# Side-chain changes in a minibinder against UPF0235 protein EYO17_02555

The target is the bacterial UPF0235 protein EYO17_02555.

Target sequence: MDKEPGPRANFPIRVQPKSSRDQVVGYRDGVLQLRVTAPPDKGRANASVVSMLAQALGVAKSRVRIVRGQTSRDKLVTVESLSPEEVRGILEAGGG

Starting binder sequence: SEQESIIPMYKEYIEFVEELIAENEAIEASGKASEAEKKRAESKRKDSKKTAELFKFFLRKLQKRLQ

Modelled complex:
Amino acid sequence: MDKEPGPRANFPIRVQPKSSRDQVVGYRDGVLQLRVTAPPDKGRANASVVSMLAQALGVAKSRVRIVRGQTSRDKLVTVESLSPEEVRGILEAGGG
Amino acid sequence: SEQESIIPMYKEYIEFVEELIAENEAIEASGKASEAEKKRAESKRKDSKKTAELFKFFLRKLQKRLQ
Repeated sequence: MDKEPGPRANFPIRVQPKSSRDQVVGYRDGVLQLRVTAPPDKGRANASVVSMLAQALGVAKSRVRIVRGQTSRDKLVTVESLSPEEVRGILEAGGG
Repeated sequence: SEQESIIPMYKEYIEFVEELIAENEAIEASGKASEAEKKRAESKRKDSKKTAELFKFFLRKLQKRLQ
């Protein structure tokens, strides 16, 4: 295989569906706040979350997974190929 | 309150991350795993331990706020 084992980040998010725009809002109490325009239908909001995070982090969508909270606004996300520190640094820098 | 709803979330997520730590510790201890597999497991375990520490920090902070 042409890929090396790499870092993985797990981090909590909170999602507000049916918002006026898709937005990575920022961190509150260690939880990344996201807004999505998609309805609260778990499949559509979840697809928007994956797409938004992949774009913001500069990774393929296949590297972003929701591993807990598929039907909840509070979710746990896994990202492959980035450390927890890298994820936070990118998302905080992108907001600022 | 939002703070009270976050506490069960962090407890669940700590439990999930502790399971990842245990899984990767088992790979590291395996007589069958390759050196590459053990190196990957070590990296994932260390990242997961940092995550667990962070979640525990926020959990304690939130619980203290409710005291």

All structures and outcomes here are computational predictions, judged at the binding interface rather than measured.

## The target's loops and the binder's two helices

Does p.Arg40Lys improve predicted binding over the starting design?

No, this candidate is predicted to bind worse. Arg40, in the binder's second helix, rests against Pro5 in a target loop, and with lysine the binder cannot be placed reliably. Both residues are positive, so arginine's reach or flat guanidinium group may be what counts. The starting design remains the template, meaning the best design so far, on which each candidate is built.

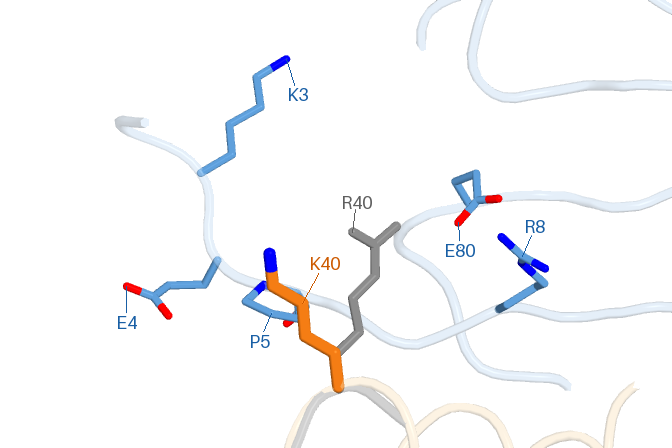
The p.Arg40Lys change laid onto the template's pose near target Pro5, Arg8 and Glu80, with the old side chain gray, the new one orange and target residues blue. Dashes in these pictures mark polar contacts in a single prediction; the text counts only contacts that most of the models share.

How does p.Ile6Leu change predicted affinity for the target?

It raises it greatly in the model. Ile6, in the binder's first helix, has no lasting contact with the target, whereas leucine settles against target Asp29 and Val31. The two are equally large, so moving the branch farther from the backbone probably gives a better fit. This candidate becomes the template.

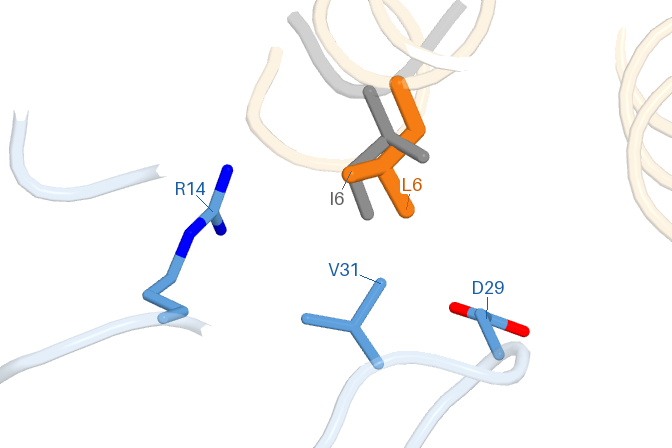
The p.Ile6Leu change beside target Arg14, Asp29 and Val31.

Is p.Phe55Val expected to raise binding?

It isn't; predicted binding falls sharply. Phe55, in the binder's second helix, covers Pro12 and Leu76 on the target's strands, and the valine candidate has no dependable binding position. Valine is hydrophobic too, but is probably too short to span this nonpolar patch. Phe55 stays.

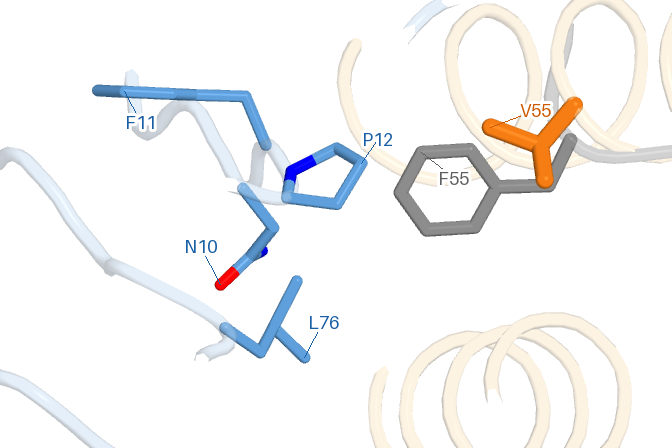
The p.Phe55Val change laid onto the template's pose near target Asn10, Pro12 and Leu76.

True or false: p.Lys50Gln strengthens predicted binding?

False; modelled binding gets much weaker. Lys50, in the binder's second helix, forms a salt bridge with Glu85 on a target helix. With glutamine, the arrangement of the complex becomes uncertain. A neutral amide can make hydrogen bonds but cannot pair charges, which likely explains the loss. The template keeps Lys50.

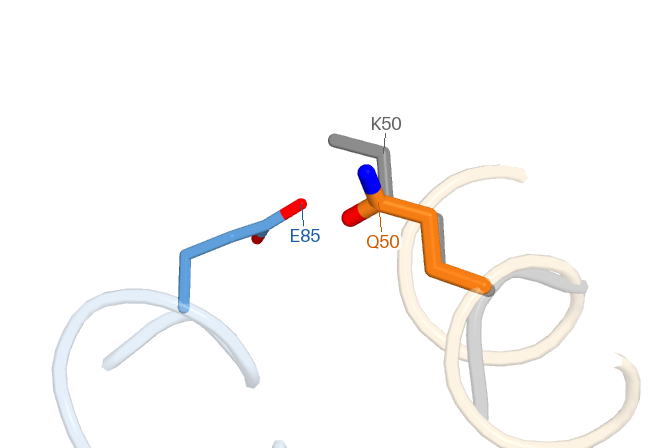
The p.Lys50Gln change laid onto the template's pose beside target Glu85.

If the template acquires p.Leu6Met, which way does predicted binding move?

Steeply downward, most likely. The binder's Leu6 sits against target Asp29 and Val31, while methionine leaves the model unsure where the binder belongs. Since isoleucine also does poorly here, the site seems to need leucine's particular shape as well as its hydrophobicity. Leu6 is retained.

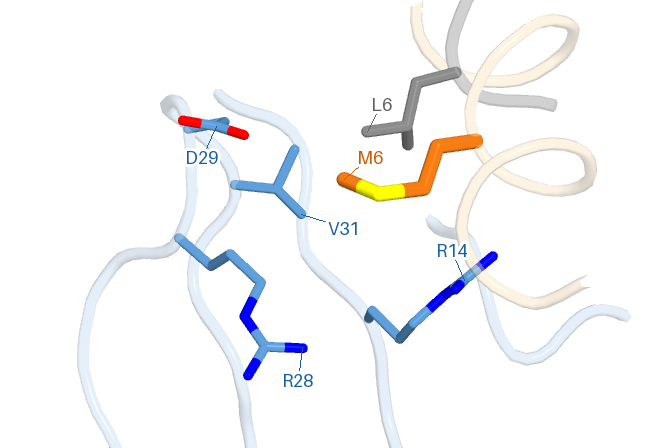
The p.Leu6Met change near target Arg14, Arg28, Asp29 and Val31.

With p.Ser43Tyr, would the modelled binder hold the target more firmly?

No, far less firmly, by prediction. Ser43, in the binder's second helix, only grazes Gly6 and Pro7 in the target's N-terminal loop. Tyrosine yields no convincing complex, perhaps because there is too little room for its ring. Ser43 stays.

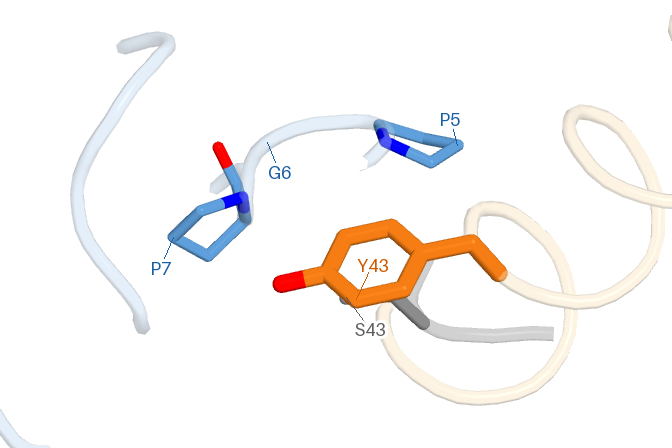
The p.Ser43Tyr change beside target Pro5, Gly6 and Pro7.

Does p.Phe58Asn make the binder bind better in the model?

No, it is predicted to bind worse. Phe58, in the binder's second helix, lies across the target loop at Asp29 and Gly30, which asparagine merely brushes. Glycine leaves the backbone exposed, and a broad ring plausibly covers it better than a small polar group. The template is unchanged.

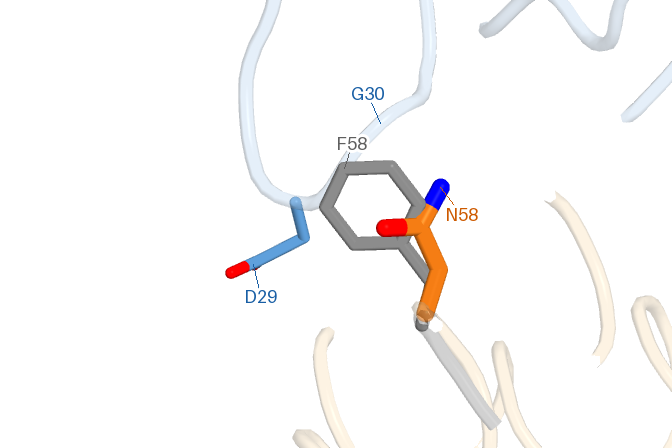
The p.Phe58Asn change beside target Asp29 and Gly30.

## The target's strands and the Asp29 loop

How does p.Phe16Tyr affect computed affinity?

It probably raises it. In the binder's first helix, either ring lies against Val67, Arg68 and Leu76 on the target's strands, so the contacts do not explain the gain. A hydroxyl may suit this partly polar setting, although no new hydrogen bond appears. Tyr16 joins Leu6 in the template.

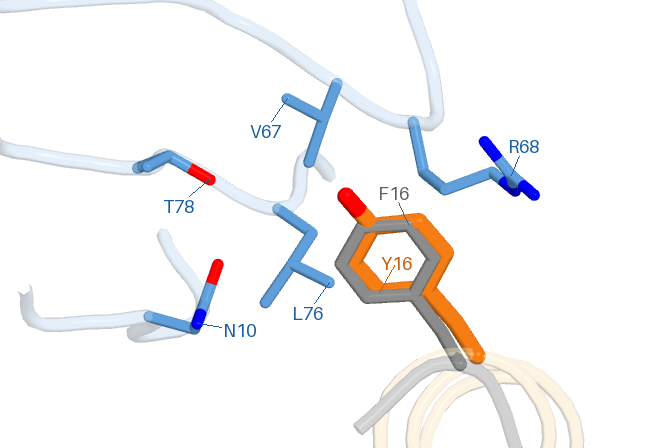
The p.Phe16Tyr change near target Val67, Arg68, Leu76 and Thr78.

Does p.Tyr10Phe raise predicted binding?

It doesn't; the prediction drops a long way. Tyr10, in the binder's first helix, touches target Pro12 and Val31 and hydrogen-bonds to the backbone of Asp29. With phenylalanine, no trustworthy placement emerges. Only the hydroxyl is removed, which suggests that its hydrogen bond helps anchor the binder. Tyr10 stays.

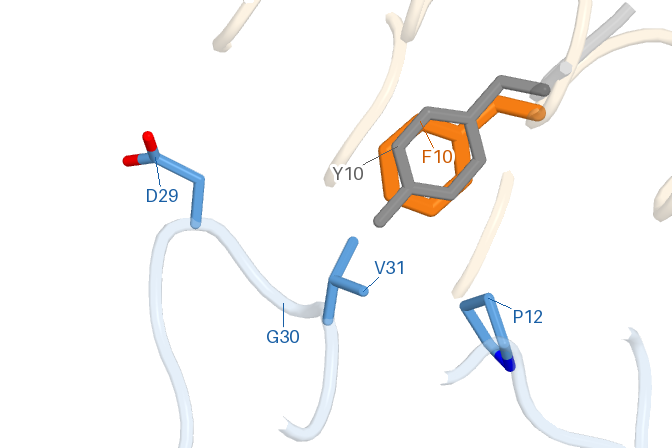
The p.Tyr10Phe change among target Pro12, Asp29, Gly30 and Val31.

True or false: p.Phe58Thr strengthens modelled binding?

False; predicted binding is far weaker. Threonine loses the ring's hold on target Asp29 and Gly30. The binder's first helix is affected too: Ser5 loses its hydrogen bond to target Arg14, Leu6 trades target Val31 for Asp74, and Met9 trades target Pro12 for Ser72. Together with the asparagine result, this suggests that a large ring helps keep the interface aligned. Phe58 is kept.

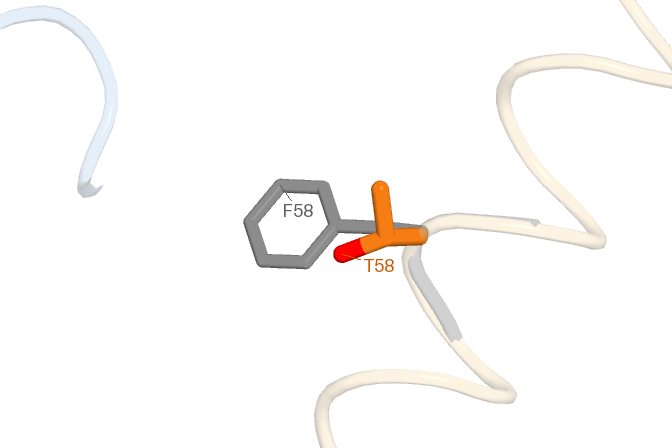
The p.Phe58Thr change, with the template laid onto the candidate's pose and no target residue near enough to draw.

Suppose the template takes on p.Leu62Arg: where does predicted binding go?

Most likely down, and by a lot. Leu62, late in the binder's second helix, leans on target Asp29, and arginine leaves the complex poorly defined. Although arginine could pair with an aspartate, the binder's Arg65 already does so in the starting design, and another bulky cation may crowd the site. Leu62 stays.

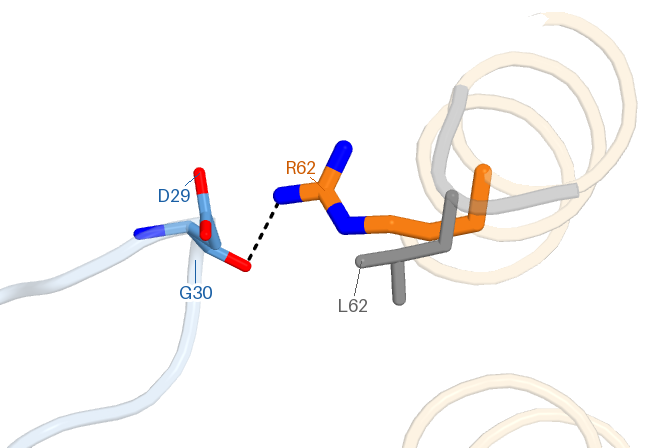
The p.Leu62Arg change beside target Asp29 and Gly30.

Would p.Met9His give the binder a firmer predicted grip?

No, a much looser one is expected. Met9, in the binder's first helix, contacts target Pro12 and Asp74 in the starting design, while the histidine candidate cannot be positioned with confidence. A flexible, nonpolar chain may follow these strands better than a rigid, polar ring. The template keeps Met9.

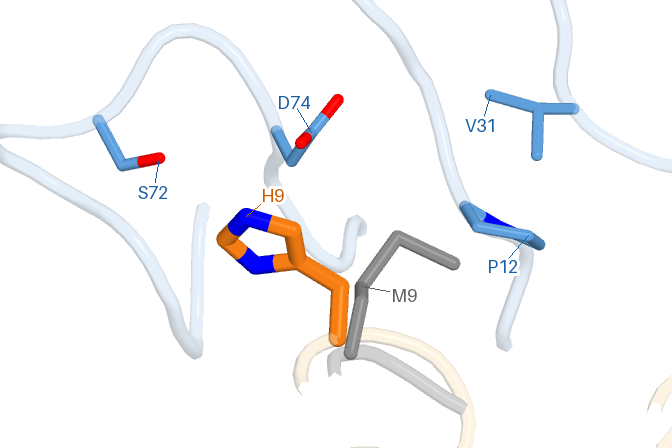
The p.Met9His change laid onto the template's pose near target Pro12, Val31, Ser72 and Asp74.

## Around the target's arginines

Does p.Leu54Asp improve binding in the model?

No, predicted binding stays about the same. Leu54, in the binder's second helix, just skims target Arg88, and aspartate finds no stable partner despite its opposite charge. Elsewhere, the salt bridge from binder Glu12 to target Arg68 disappears, as does an unfavorable approach of binder Asp47 to target Glu85. These effects may offset each other. The change is not carried forward.

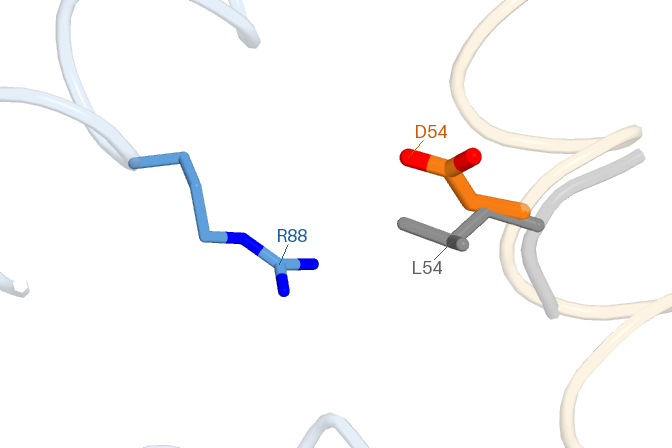
The p.Leu54Asp change near target Arg88.

What does p.Lys44Leu do to predicted affinity?

It probably increases it. Lys44, in the binder's second helix, makes only glancing contact with target Glu4, Gly6 and Arg8, whereas leucine nestles against Pro7 and Arg8. Closer packing and the removal of a positive charge beside that arginine may both help.

Binder Arg40 also gains a hydrogen bond to the target's Gly6 backbone, though it now approaches the like-charged Arg8. Binder Met9 and Thr51 lose contact with target Pro12 and Asn10, respectively. Leu44 enters the template.

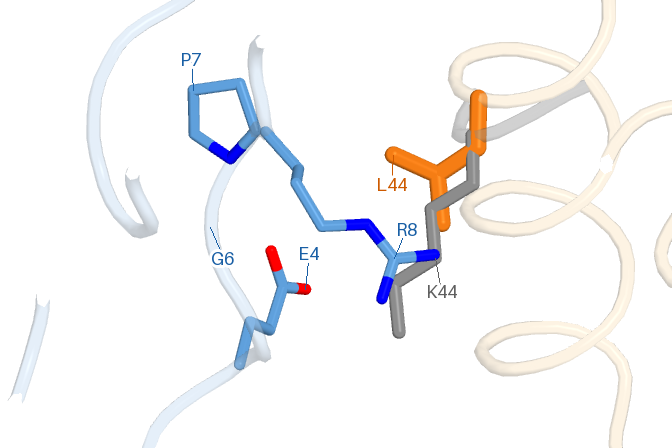
The p.Lys44Leu change beside target Glu4, Gly6, Pro7 and Arg8.

Is p.Glu12Ala predicted to raise binding?

It isn't; computed binding goes down. Glu12, in the binder's first helix, forms a salt bridge with target Arg68. Alanine makes no consistent contact, and binder Tyr13 also loses touch with that arginine. The bridge vanishes at no clear cost with p.Leu54Asp, so it may be only part of the explanation. Glu12 stays.

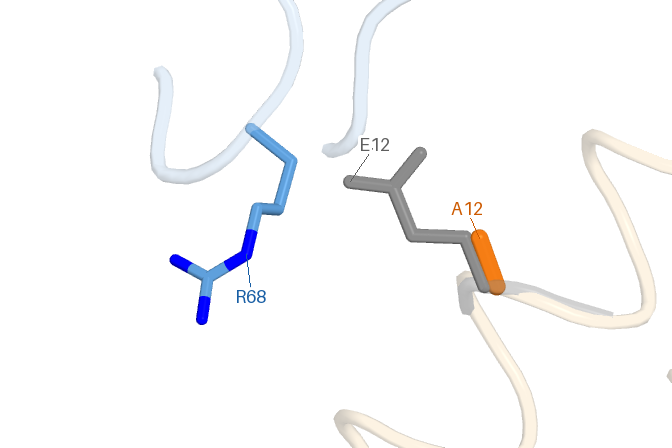
The p.Glu12Ala change beside target Arg68.

True or false: p.Tyr13Phe strengthens computed binding?

False; predicted binding is essentially unchanged. In the binder's first helix, either ring lies against target Pro12, Arg68, Lys75 and Leu76, but phenylalanine gives up the hydrogen bonds to the backbone of Asp74, Lys75 and Leu76.

Meanwhile, binder Ser5 gains a hydrogen bond to target Arg73, and binder Leu6 and Met9 pick up target Asp29 and Pro12, respectively. Binder Glu12 loses its bridge to target Arg68, and binder Leu44 leaves target Pro7. The ring may do most of the work here, or the new contacts may compensate. The template keeps Tyr13.

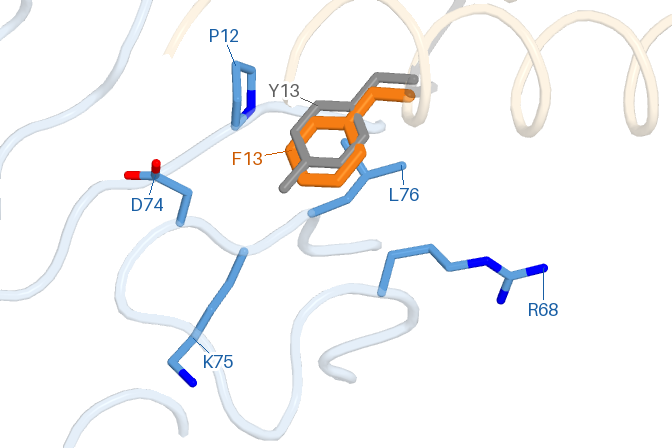
The p.Tyr13Phe change among target Pro12, Arg68, Asp74, Lys75 and Leu76.

## The whole interface

The best design carries p.Ile6Leu/p.Phe16Tyr/p.Lys44Leu. It is predicted to bind far better than the start, and its interface is modelled with confidence.

Final binder sequence: SEQESLIPMYKEYIEYVEELIAENEAIEASGKASEAEKKRAESLRKDSKKTAELFKFFLRKLQKRLQ

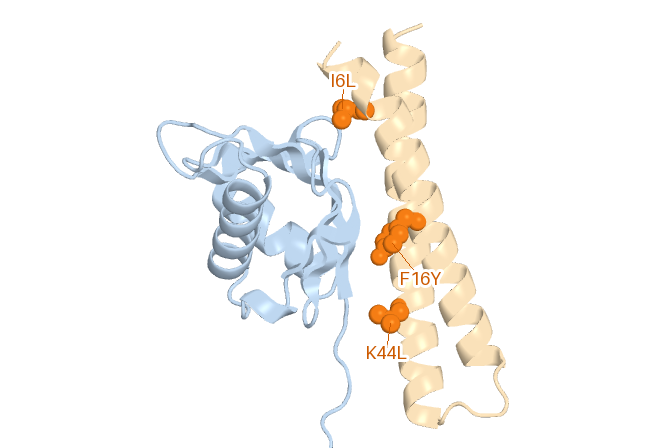
The final complex, with the target pale blue, the binder pale orange and the side chains from p.Ile6Leu/p.Phe16Tyr/p.Lys44Leu as orange spheres.

What does this target want from a binder?

The predictions favor aromatic rings over the target's strands around Pro12 and Leu76: phenylalanine at binder position 55, tyrosine at 16 and either at 13, with flexible Met9 nearby. Against target Asp29 to Val31, they favor the binder's Leu6 for its shape, Tyr10 with its hydroxyl, a broad ring at 58 and leucine at 62.

Along the target's N-terminal stretch, the binder fares best with Arg40, a small Ser43 and a nonpolar Leu44. Complementary charges are also favored, with binder Lys50 facing target Glu85 and binder Glu12 facing target Arg68. Binder position 54 accepts either leucine or aspartate.

The predictions argue against shrinking the binder's rings at 55 and 58, neutralizing 12 or 50, and placing histidine at 9, tyrosine at 43 or arginine at 62. Even similar side chains can be poor substitutes, as with isoleucine or methionine at 6, phenylalanine at 10 and lysine at 40.